# Fitting a minibinder to a Treponema NUDIX protein

A phenylalanine in a helix of the target offers a binder both an aromatic ring to lean on and a backbone to hydrogen-bond with. Around it lie nonpolar patches mixed with charged side chains. The target is a NUDIX domain-containing protein from Treponema, and the binder is a helical miniprotein of 66 residues.

Target sequence: MNVCCVKTEDLDKKIVKTTGSFLLSFENVFKNKKIYWIERSQAETDENYKQLIPYIMMTDGHGRFACYLRHGNEKRLHGLYSCGIGGHIDEVDKAGTIMETVKNGMYRELSEELKNFQKEKISLEYRGIINEVKTKVGLVHIGLVFFARCLEGYLPEPADELAGLEWKSIDEIKKLKKEFWSDLALGLI

Starting binder: RLERFYPYLFQPDAESLRELGRLFDAADPEERKDMRYQAHDVVMNISLEDYEANKAFFEEVERRFM

The predicted pose of the binder on its target:
């Protein structure tokens, strides 16, 4: 299956060589960029491409964000939280613009991770990008951080992979042991 | 199956690294593809603190299995 990528060389060098979060408009980053559909196993090792990965932070609109444990509590590397839902953008998501393609991928991912997901009861807001150069994984991904704002009264129920999802304040999130992308995404709250 | 490989990725010591190597070298190409995916997943979802505290282990995982 092919995944949505941009060429690393087509991105601003300050972004691709820097670990951090960037309050840059979607247009500023992706205007006039060509999309490449790269076979996933190649994309995971080919540093000439960066896979576009939406990182969806669900918020209740009252200062809380959805967080969940990855890999369970009983692993030796213990209890890592994530505050984002993410995944690859596949060819089925392809649309007329990069933003529409990304949004299609986000809605598909949310529908897979949440039971009875009701697309019309959330809004998606682009926040910025995240990048890291500390790991080999970071060299082949670029994170596109979005807020998914739940309409009042809507509380999505997690499917199995997100079991134990909890709504946490920003202060609570700062104290969690969490995956690196969640730490970086805090820069865009 | 692959159930034996994945747990060692959460045990960042020399013995686990040797076992990861043995399992990977004995695997067929389809199993290795899945093992690469498992290694990628662990590194993707790790905290920076854990990665840096176990850097020699994870750099070797990245070099050998990704």
């Amino acid at each position: 299956m092919n995944v949505c990528c941009v060429k690393t060389e087509d991105l601003d060098k300050k972004i691709v060589k820097t670990t951090g979060s960037f309050l840059l408009s979607f247009e500023n980053v992706f205007k006039n960029k060509k999309i490449y559909w790269i076979e996933r196993s190649q994309a995971e090792t080919d540093e000439n491409y960066k896979q576009l990965i939406p990182y969806i932070m669900m918020t209740d609109g009252h200062g809380r964000f959805a967080c969940y444990l990855r890999h369970g509590n009983e692993k030796r590397l213990h209890g890592l939280y994530s505050c984002g839902i993410g995944g690859h953008i596949d060819e089925v998501d392809k649309a007329g613009t990069i933003m529409e393609t990304v949004k299609n991928g986000m809605y598909r991912e949310l529908s897979e991770e949440l039971k009875n997901f009701q697309k019309e009861k959330i809004s998606l807001e682009y926040r910025g990008i995240i990048n890291e150069v500390k790991t080999k994984v970071g060299l082949v991904h670029i994170g596109l951080v979005f807020f998914a704002r739940c309409l009042e009264g809507y509380l999505p129920e997690p499917a199995d992979e997100l079991a134990g999802l909890e709504w946490k304040s920003i202060d609570e999130i700062k104290k969690l042991k969490k995956e690196f992308w969640s730490d970086l995404a805090l820069g865009l709250i | 199956r692959l159930e034996r490989f994945y747990p060692y990725l959460f045990q960042p010591d020399a013995e686990s690294l040797r076992e990861l190597g043995r399992l990977f070298d004995a695997a067929d190409p389809e199993e290795r593809k899945d093992m690469r995916y498992q290694a990628h997943d662990v590194v993707m979802n790790i905290s920076l603190e854990d990665y840096e505290a176990n850097k020699a282990f994870f750099e070797e995982v990245e070099r050998r299995f990704m």

All structures and outcomes here come from comparing computed complexes, and none is measured. Every change is made in the binder, and each candidate is judged against the template, the best design up to that point.

## Helical contacts and neighbouring loops

Problem: Does predicted binding rise after His40Arg?

Solution: No, it falls. Binder His40, in helix 3, rests against target Glu44 and Val137. Arginine could in principle pair with the glutamate, but the candidate has no reliable placement on the target, so its contacts cannot explain the drop.

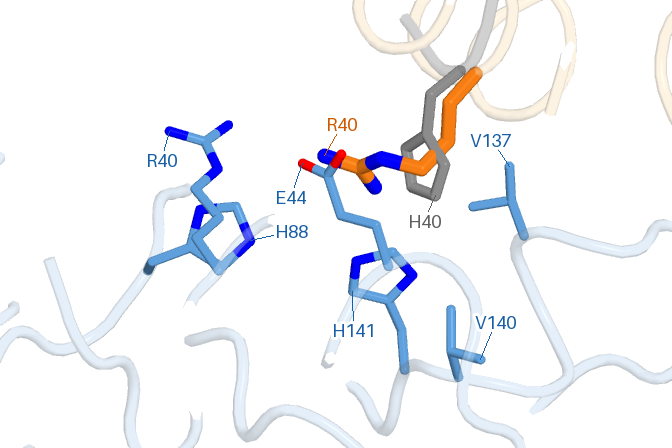
His40Arg is overlaid on the template's pose near target Glu44, Val137 and His141, with the old side chain gray, the new one orange and target residues blue. These views use one predicted model apiece and draw its polar contacts as dashes; the text follows the consensus of the predictions, so the two can differ.

Problem: Would Leu48Met be a predicted gain or loss for binding?

Solution: A large loss. Binder Leu48, in helix 4, lies against target Lys134 and Phe180. Methionine is also nonpolar, though unbranched and more flexible. In this background the swap leaves the binding arrangement uncertain, and the reason is unclear.

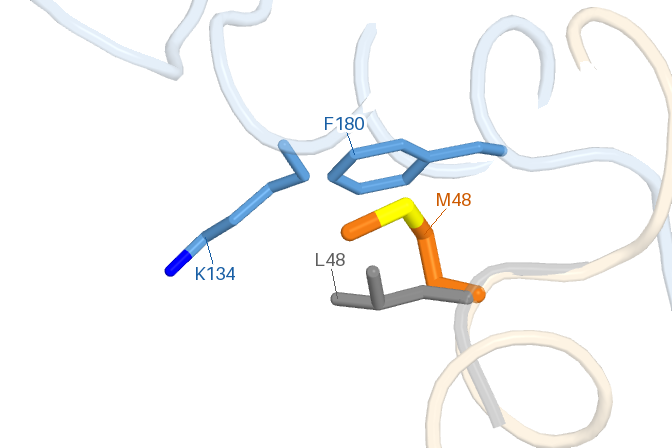
Leu48Met is overlaid on the template's pose beside target Lys134 and Phe180.

Problem: Does Tyr6Met represent an improvement in modelled binding?

Solution: No, a regression. Binder Tyr6, in helix 1, hydrogen-bonds to target His71. Methionine has neither the hydroxyl nor the ring, and either may be missed, although the new complex is too uncertain to tell.

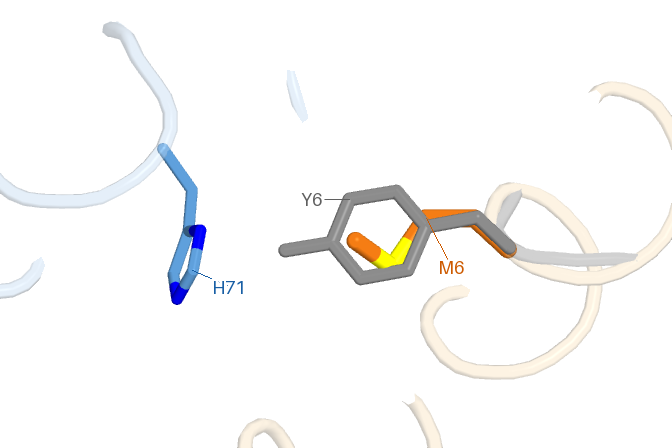
Tyr6Met is superimposed on the template's pose next to target His71.

Problem: Would Phe10Glu be expected to bind less well than the template?

Solution: Yes, less well. Binder Phe10, also in helix 1, nestles against target His71 and Leu77. The glutamate instead forms a salt bridge with target Arg76, and the binder sits differently. The new charge pair apparently does not repay the lost aromatic packing.

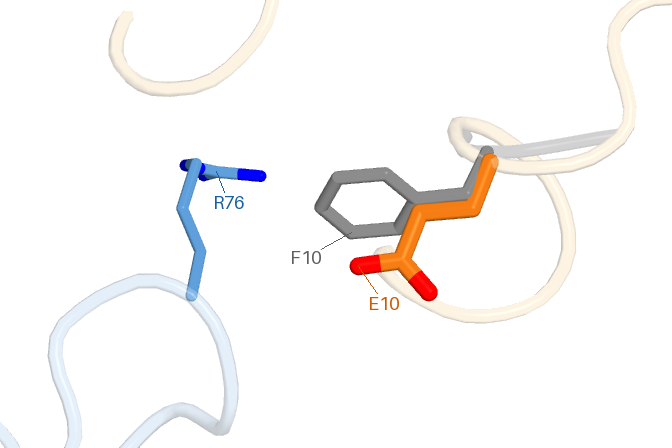
Phe10Glu appears with target Arg76, the old binder laid onto the new pose.

Problem: Would Pro12Tyr, Ile46Ser and Ser47Gln make a stronger or weaker candidate in the prediction?

Solution: Much weaker, it seems. In the binder's loops, Pro12 touches target Arg76, Ile46 makes a backbone hydrogen bond with target Phe180, and Ser47 grazes target Leu80 and Lys177 through Phe180. No dependable arrangement emerges afterward. Serine keeps the backbone atoms for that bond, so altered loop shape is one possible cause, but no single change can be blamed.

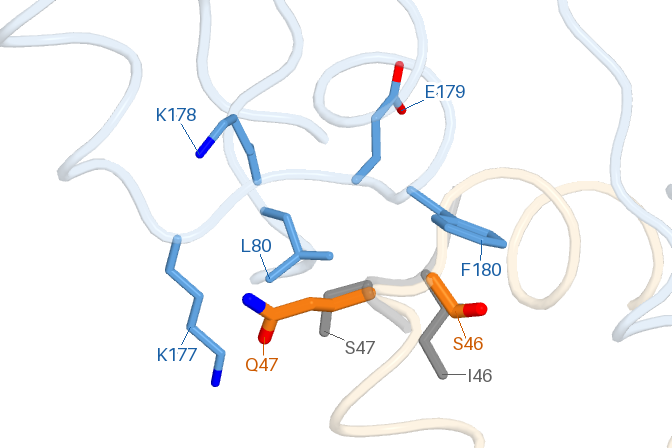
Ser47Gln and Ile46Ser are shown with target Leu80 and Lys177 through Phe180.

Problem: Is Tyr51Trp expected to increase affinity?

Solution: No; a large decrease is expected. Binder Tyr51, in helix 4, sits on target Thr135. Tryptophan's larger ring system may not fit there, though the candidate cannot be placed well enough to show a clash.

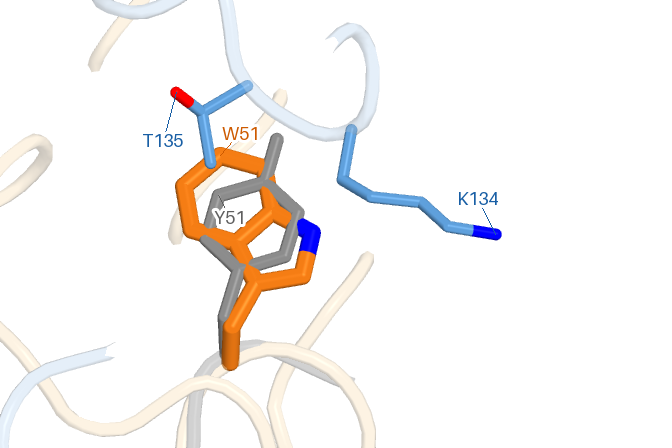
Tyr51Trp is overlaid on the template's pose by target Lys134 and Thr135.

## Nonpolar patches and their charged borders

Problem: Does computed binding rise after His40Thr, Asp41Asn and Asp50Tyr?

Solution: No, it falls. Binder His40 meets target Glu44 and Val137, while binder Asp41 only brushes target His71. In helix 4, binder Asp50 touches target Leu77 and forms a salt bridge with target Lys177. Tyrosine cannot keep that charge pair, which may contribute, but the changes come together and their new contacts are unresolved.

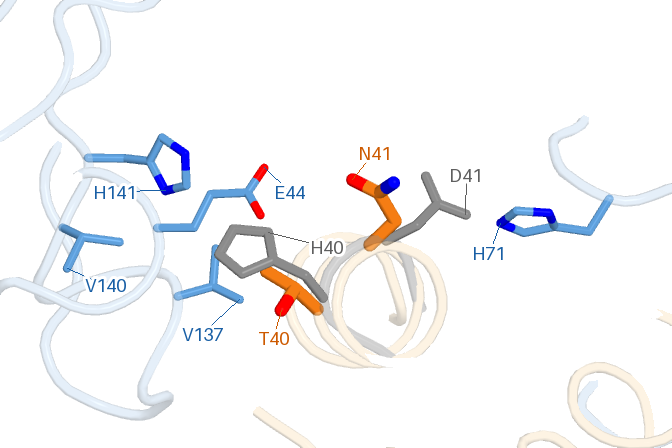
His40Thr and Asp41Asn are laid onto the template's pose near target Glu44, His71 and Val137.

Problem: Would Asn45Asp, Ser47Tyr and Asp50Tyr be a gain or a loss for predicted binding?

Solution: A large loss. Binder Asn45, in helix 3, leans on target Arg70. Aspartate might attract that arginine, but target Glu179 is nearby too. Meanwhile, one tyrosine adds bulk at the small loop residue Ser47 of the binder, and the other removes the partner of target Lys177. With no trustworthy complex, these possible costs cannot be separated.

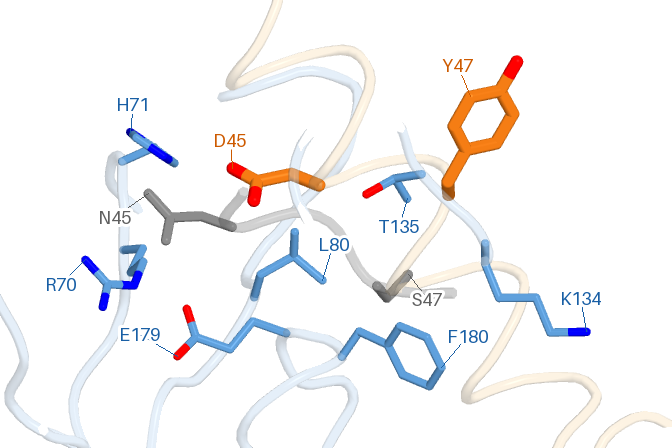
Asn45Asp and Ser47Tyr are overlaid on the template's pose among target Arg70, Leu80, Glu179 and Phe180.

Problem: Do Tyr37Glu, Val43Asn and Ile46His improve modelled binding?

Solution: No, they set it back. Along binder helix 3, Tyr37 contacts target Arg40 and Glu44, and Val43 contacts target Thr135 and Val137. Binder Ile46 supplies the backbone bond to target Phe180. The more polar replacements plausibly weaken packing, though where they settle is unknown.

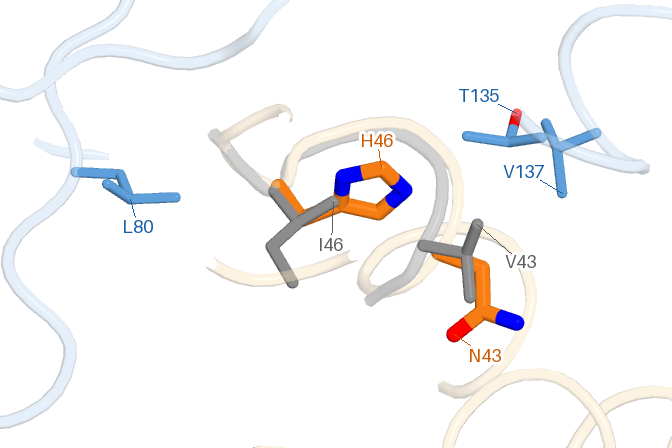
Ile46His and Val43Asn are shown with target Leu80, Thr135 and Val137.

Problem: Would Leu48Gln be predicted to bind less well than the template?

Solution: Yes, far less well. Glutamine puts a polar amide where binder Leu48 meets target Lys134 and Phe180. An aromatic ring and a lysine's hydrocarbon stem generally suit a nonpolar partner. Yet methionine also loses in this background, so polarity cannot be the whole explanation, and neither candidate has a clear placement.

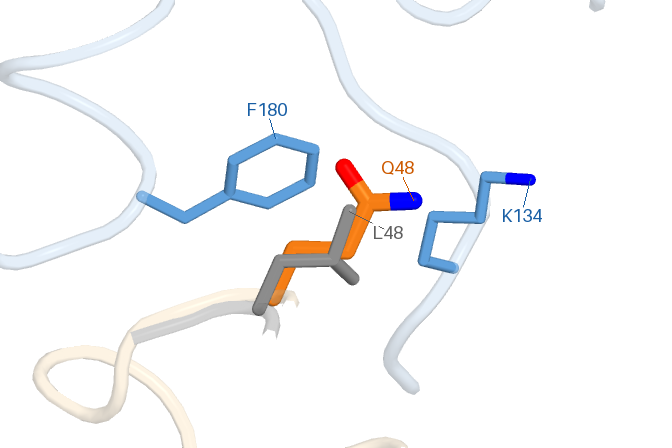
Leu48Gln is superimposed on the template's pose beside target Lys134 and Phe180.

Problem: Are Leu9Lys, Phe10Ser and Val43Glu expected to increase affinity?

Solution: No; a decrease is expected. Binder Leu9 hardly reaches target Leu77, but Phe10 covers target His71 and Leu77, and Val43 meets target Thr135 and Val137. Removing the ring and introducing charges probably suits these patches poorly, although the resulting contacts are uncertain.

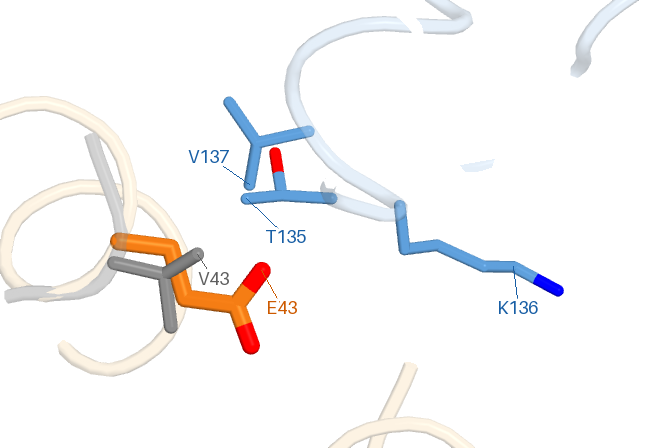
Val43Glu is shown with target Thr135, Lys136 and Val137.

## Helix 3 and the turn into helix 4

Problem: Would Asn45His, Leu48Met and Met66Ile make a stronger or weaker candidate in the prediction?

Solution: Much stronger, it seems, and all three changes enter the template. Where binder Asn45 only rests on target Arg70, His45 keeps that contact and hydrogen-bonds to target Arg70 and Glu179. Histidine can both donate and accept hydrogen bonds, which may suit these oppositely charged neighbours.

Binder Met48 retains the packing on target Lys134 and Phe180, and position 66 still only skims target Thr45 and Val137. Elsewhere, binder Met44 gains contact with target His141, and binder Ser47 with target Leu80. His45 is a plausible contributor, since Leu48Met alone loses, but this candidate does not isolate it.

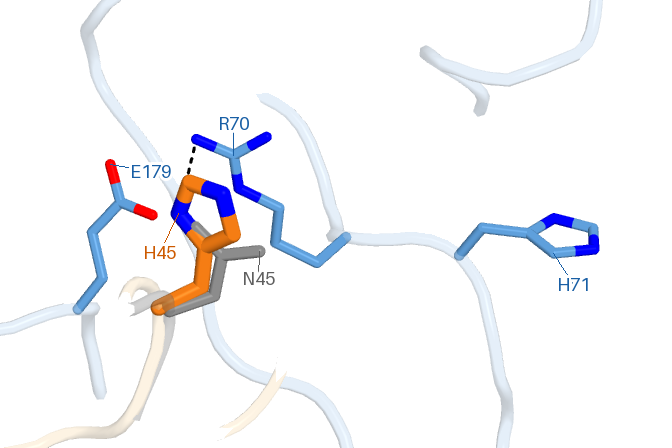
Asn45His is shown with target Arg70, His71 and Glu179.

Problem: Does predicted binding rise after His40Arg, His45Asn and Met48Leu?

Solution: No, it falls sharply. Binder Arg40 forms a salt bridge with target Glu44 but lacks histidine's contact with target His141. Binder Leu48 touches the same residues as methionine, while Asn45 gives up the hydrogen bonds to target Arg70 and Glu179. Those lost bonds are a likely cost. Binder Ile66 remains, so it evidently cannot sustain the earlier gain in this combination.

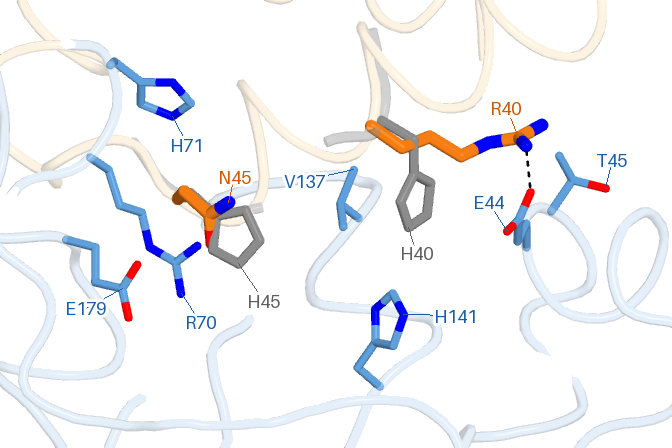
His40Arg and His45Asn appear with target Glu44, Arg70, Val137 and Glu179.

Problem: Would His40Arg, Ser47Tyr and Asp50Trp be a computed gain or loss for binding?

Solution: A large loss. Besides the swap opposite target Glu44, bulky rings replace binder Ser47, now against target Leu80, and binder Asp50, the partner of target Lys177. Crowding and a lost salt bridge are reasonable suspects, but the binder's position is too doubtful to confirm either.

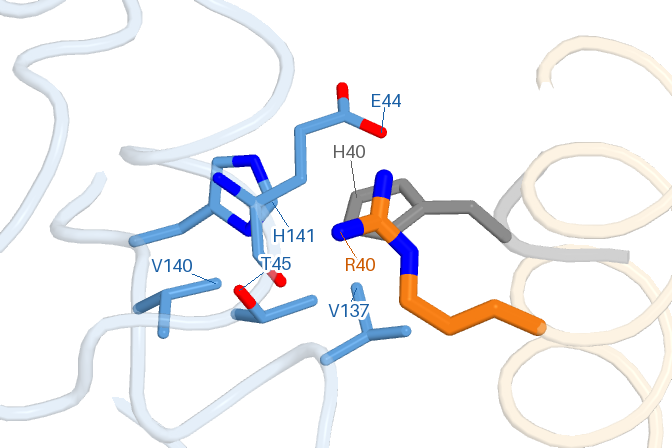
His40Arg is laid onto the template's pose near target Glu44, Val137 and His141.

Problem: Does His45Met represent an improvement in predicted binding?

Solution: No, a regression. Methionine lies against target Arg70 and His71 but loses histidine's hydrogen bonds to target Arg70 and Glu179. The backbone bond from binder Ile46 to target Phe180 also disappears, as does the packing of binder Pro12 on target Leu77 and binder Met44 on target His141. This single change suggests that His45 helps seat the wider interface.

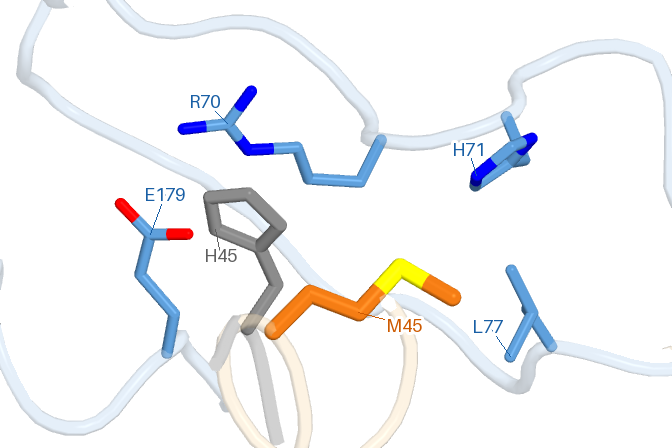
His45Met is shown with target Arg70, His71, Leu77 and Glu179.

Problem: Would His40Arg alone be expected to bind less well than the current template?

Solution: No, it is predicted to bind better, and it joins the template. Arginine keeps the packing on target Glu44 and Val137, gives up target His141, and adds a salt bridge to Glu44. Binder Tyr51 gains a hydrogen bond to the backbone of target Lys134, while binder Tyr37 leaves target Glu44. The same change loses in the starting design, so the charge pair may help only when the rest of the binder is well seated.

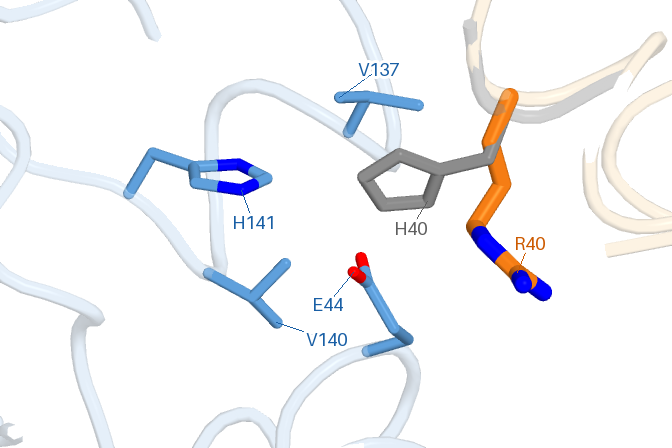
His40Arg is shown with target Glu44, Val137, Val140 and His141.

Problem: Are Ile46Arg, Glu52Ser and Asn54Glu expected to increase affinity?

Solution: No; a large decrease is expected. Binder Glu52 scarcely meets target Lys134, and binder Asn54 has no consistent partner. A long, charged side chain at position 46 might disturb the loop's backbone bond to target Phe180. However, no reliable complex emerges, and the other changes could matter too.

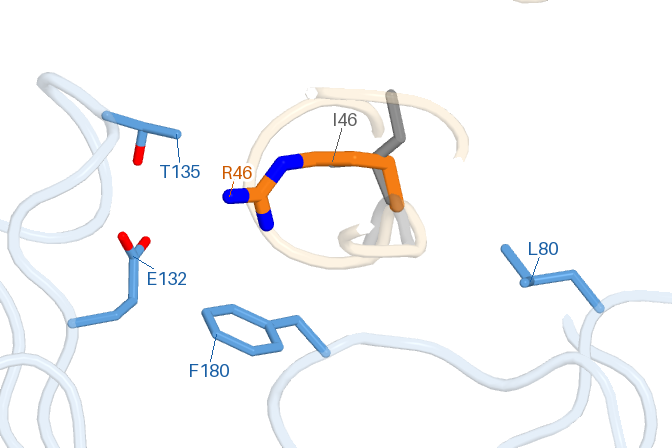
Ile46Arg appears with target Leu80, Glu132, Thr135 and Phe180.

## The aromatic face of helix 1

Problem: Would Phe10Trp make a stronger or weaker candidate in the prediction?

Solution: Neither; it seems about equivalent, and the template keeps Phe10. Tryptophan preserves the contacts with target His71 and Leu77 and also reaches target Glu74 and Leu80. Either ring appears to serve, and the wider reach brings no evident benefit.

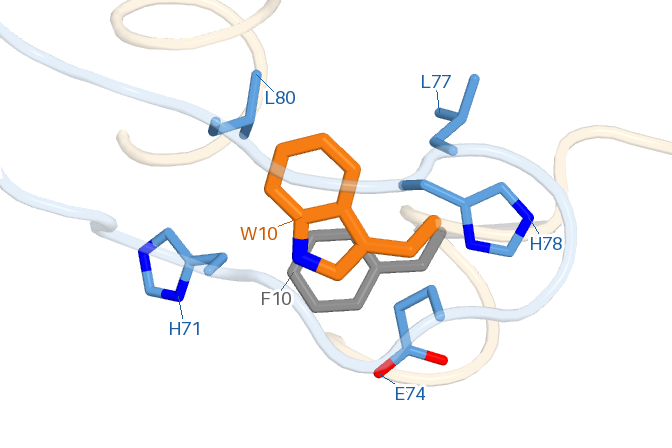
Phe10Trp is shown with target His71, Glu74, Leu77 and Leu80.

## The whole interface

The best design carries His40Arg, Asn45His, Leu48Met and Met66Ile. It is predicted to bind far better than the start, with a confidently modelled interface.

Final binder: RLERFYPYLFQPDAESLRELGRLFDAADPEERKDMRYQARDVVMHISMEDYEANKAFFEEVERRFI

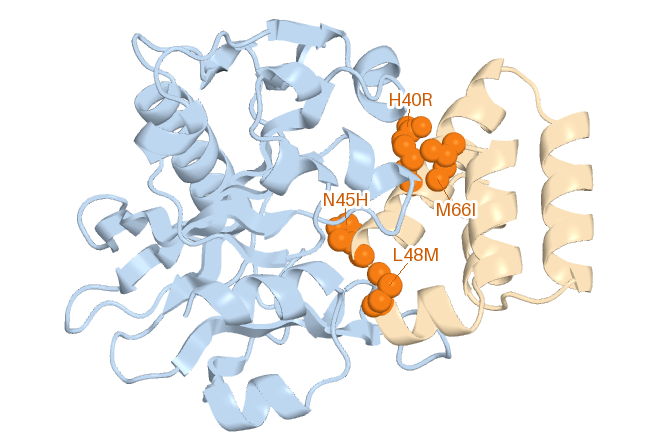
The final complex shows the target in pale blue and the binder in pale orange, with side chains that differ from the start as orange spheres.

The predictions favor histidine at binder position 45, facing target Arg70 and Glu179. It hydrogen-bonds to them when introduced, although the final model shows only packing. With His45 and Met48 present, arginine is favored at binder position 40, opposite target Glu44.

Around target Phe180, the favored design keeps the backbone bond from binder Ile46 and a nonpolar side chain at 48, though methionine has no demonstrated advantage of its own. Nonpolar binder Val43 and Met44 cover target Thr135, Val137 and Trp181, while binder Tyr51 and Glu62 hydrogen-bond to the target backbone at Lys134 and Lys136. Aromatic rings at binder positions 6 and 10 cover the patch of target His71 and Leu77, and binder Asp41 hydrogen-bonds to that histidine. Small binder Ser47 fits against target Leu80, and acidic binder Asp50 pairs with target Lys177.

The predictions disfavor removing the binder's rings at 6 or 10, or placing methionine at 45, glutamine at 48 or tryptophan at 51. Bulky rings at 47 and 50 and polar replacements at 43 and 46 also look unpromising, though they are tested only alongside other changes. Above all, the predictions favor judging each change in its context, because a side chain that loses on one template can gain on another.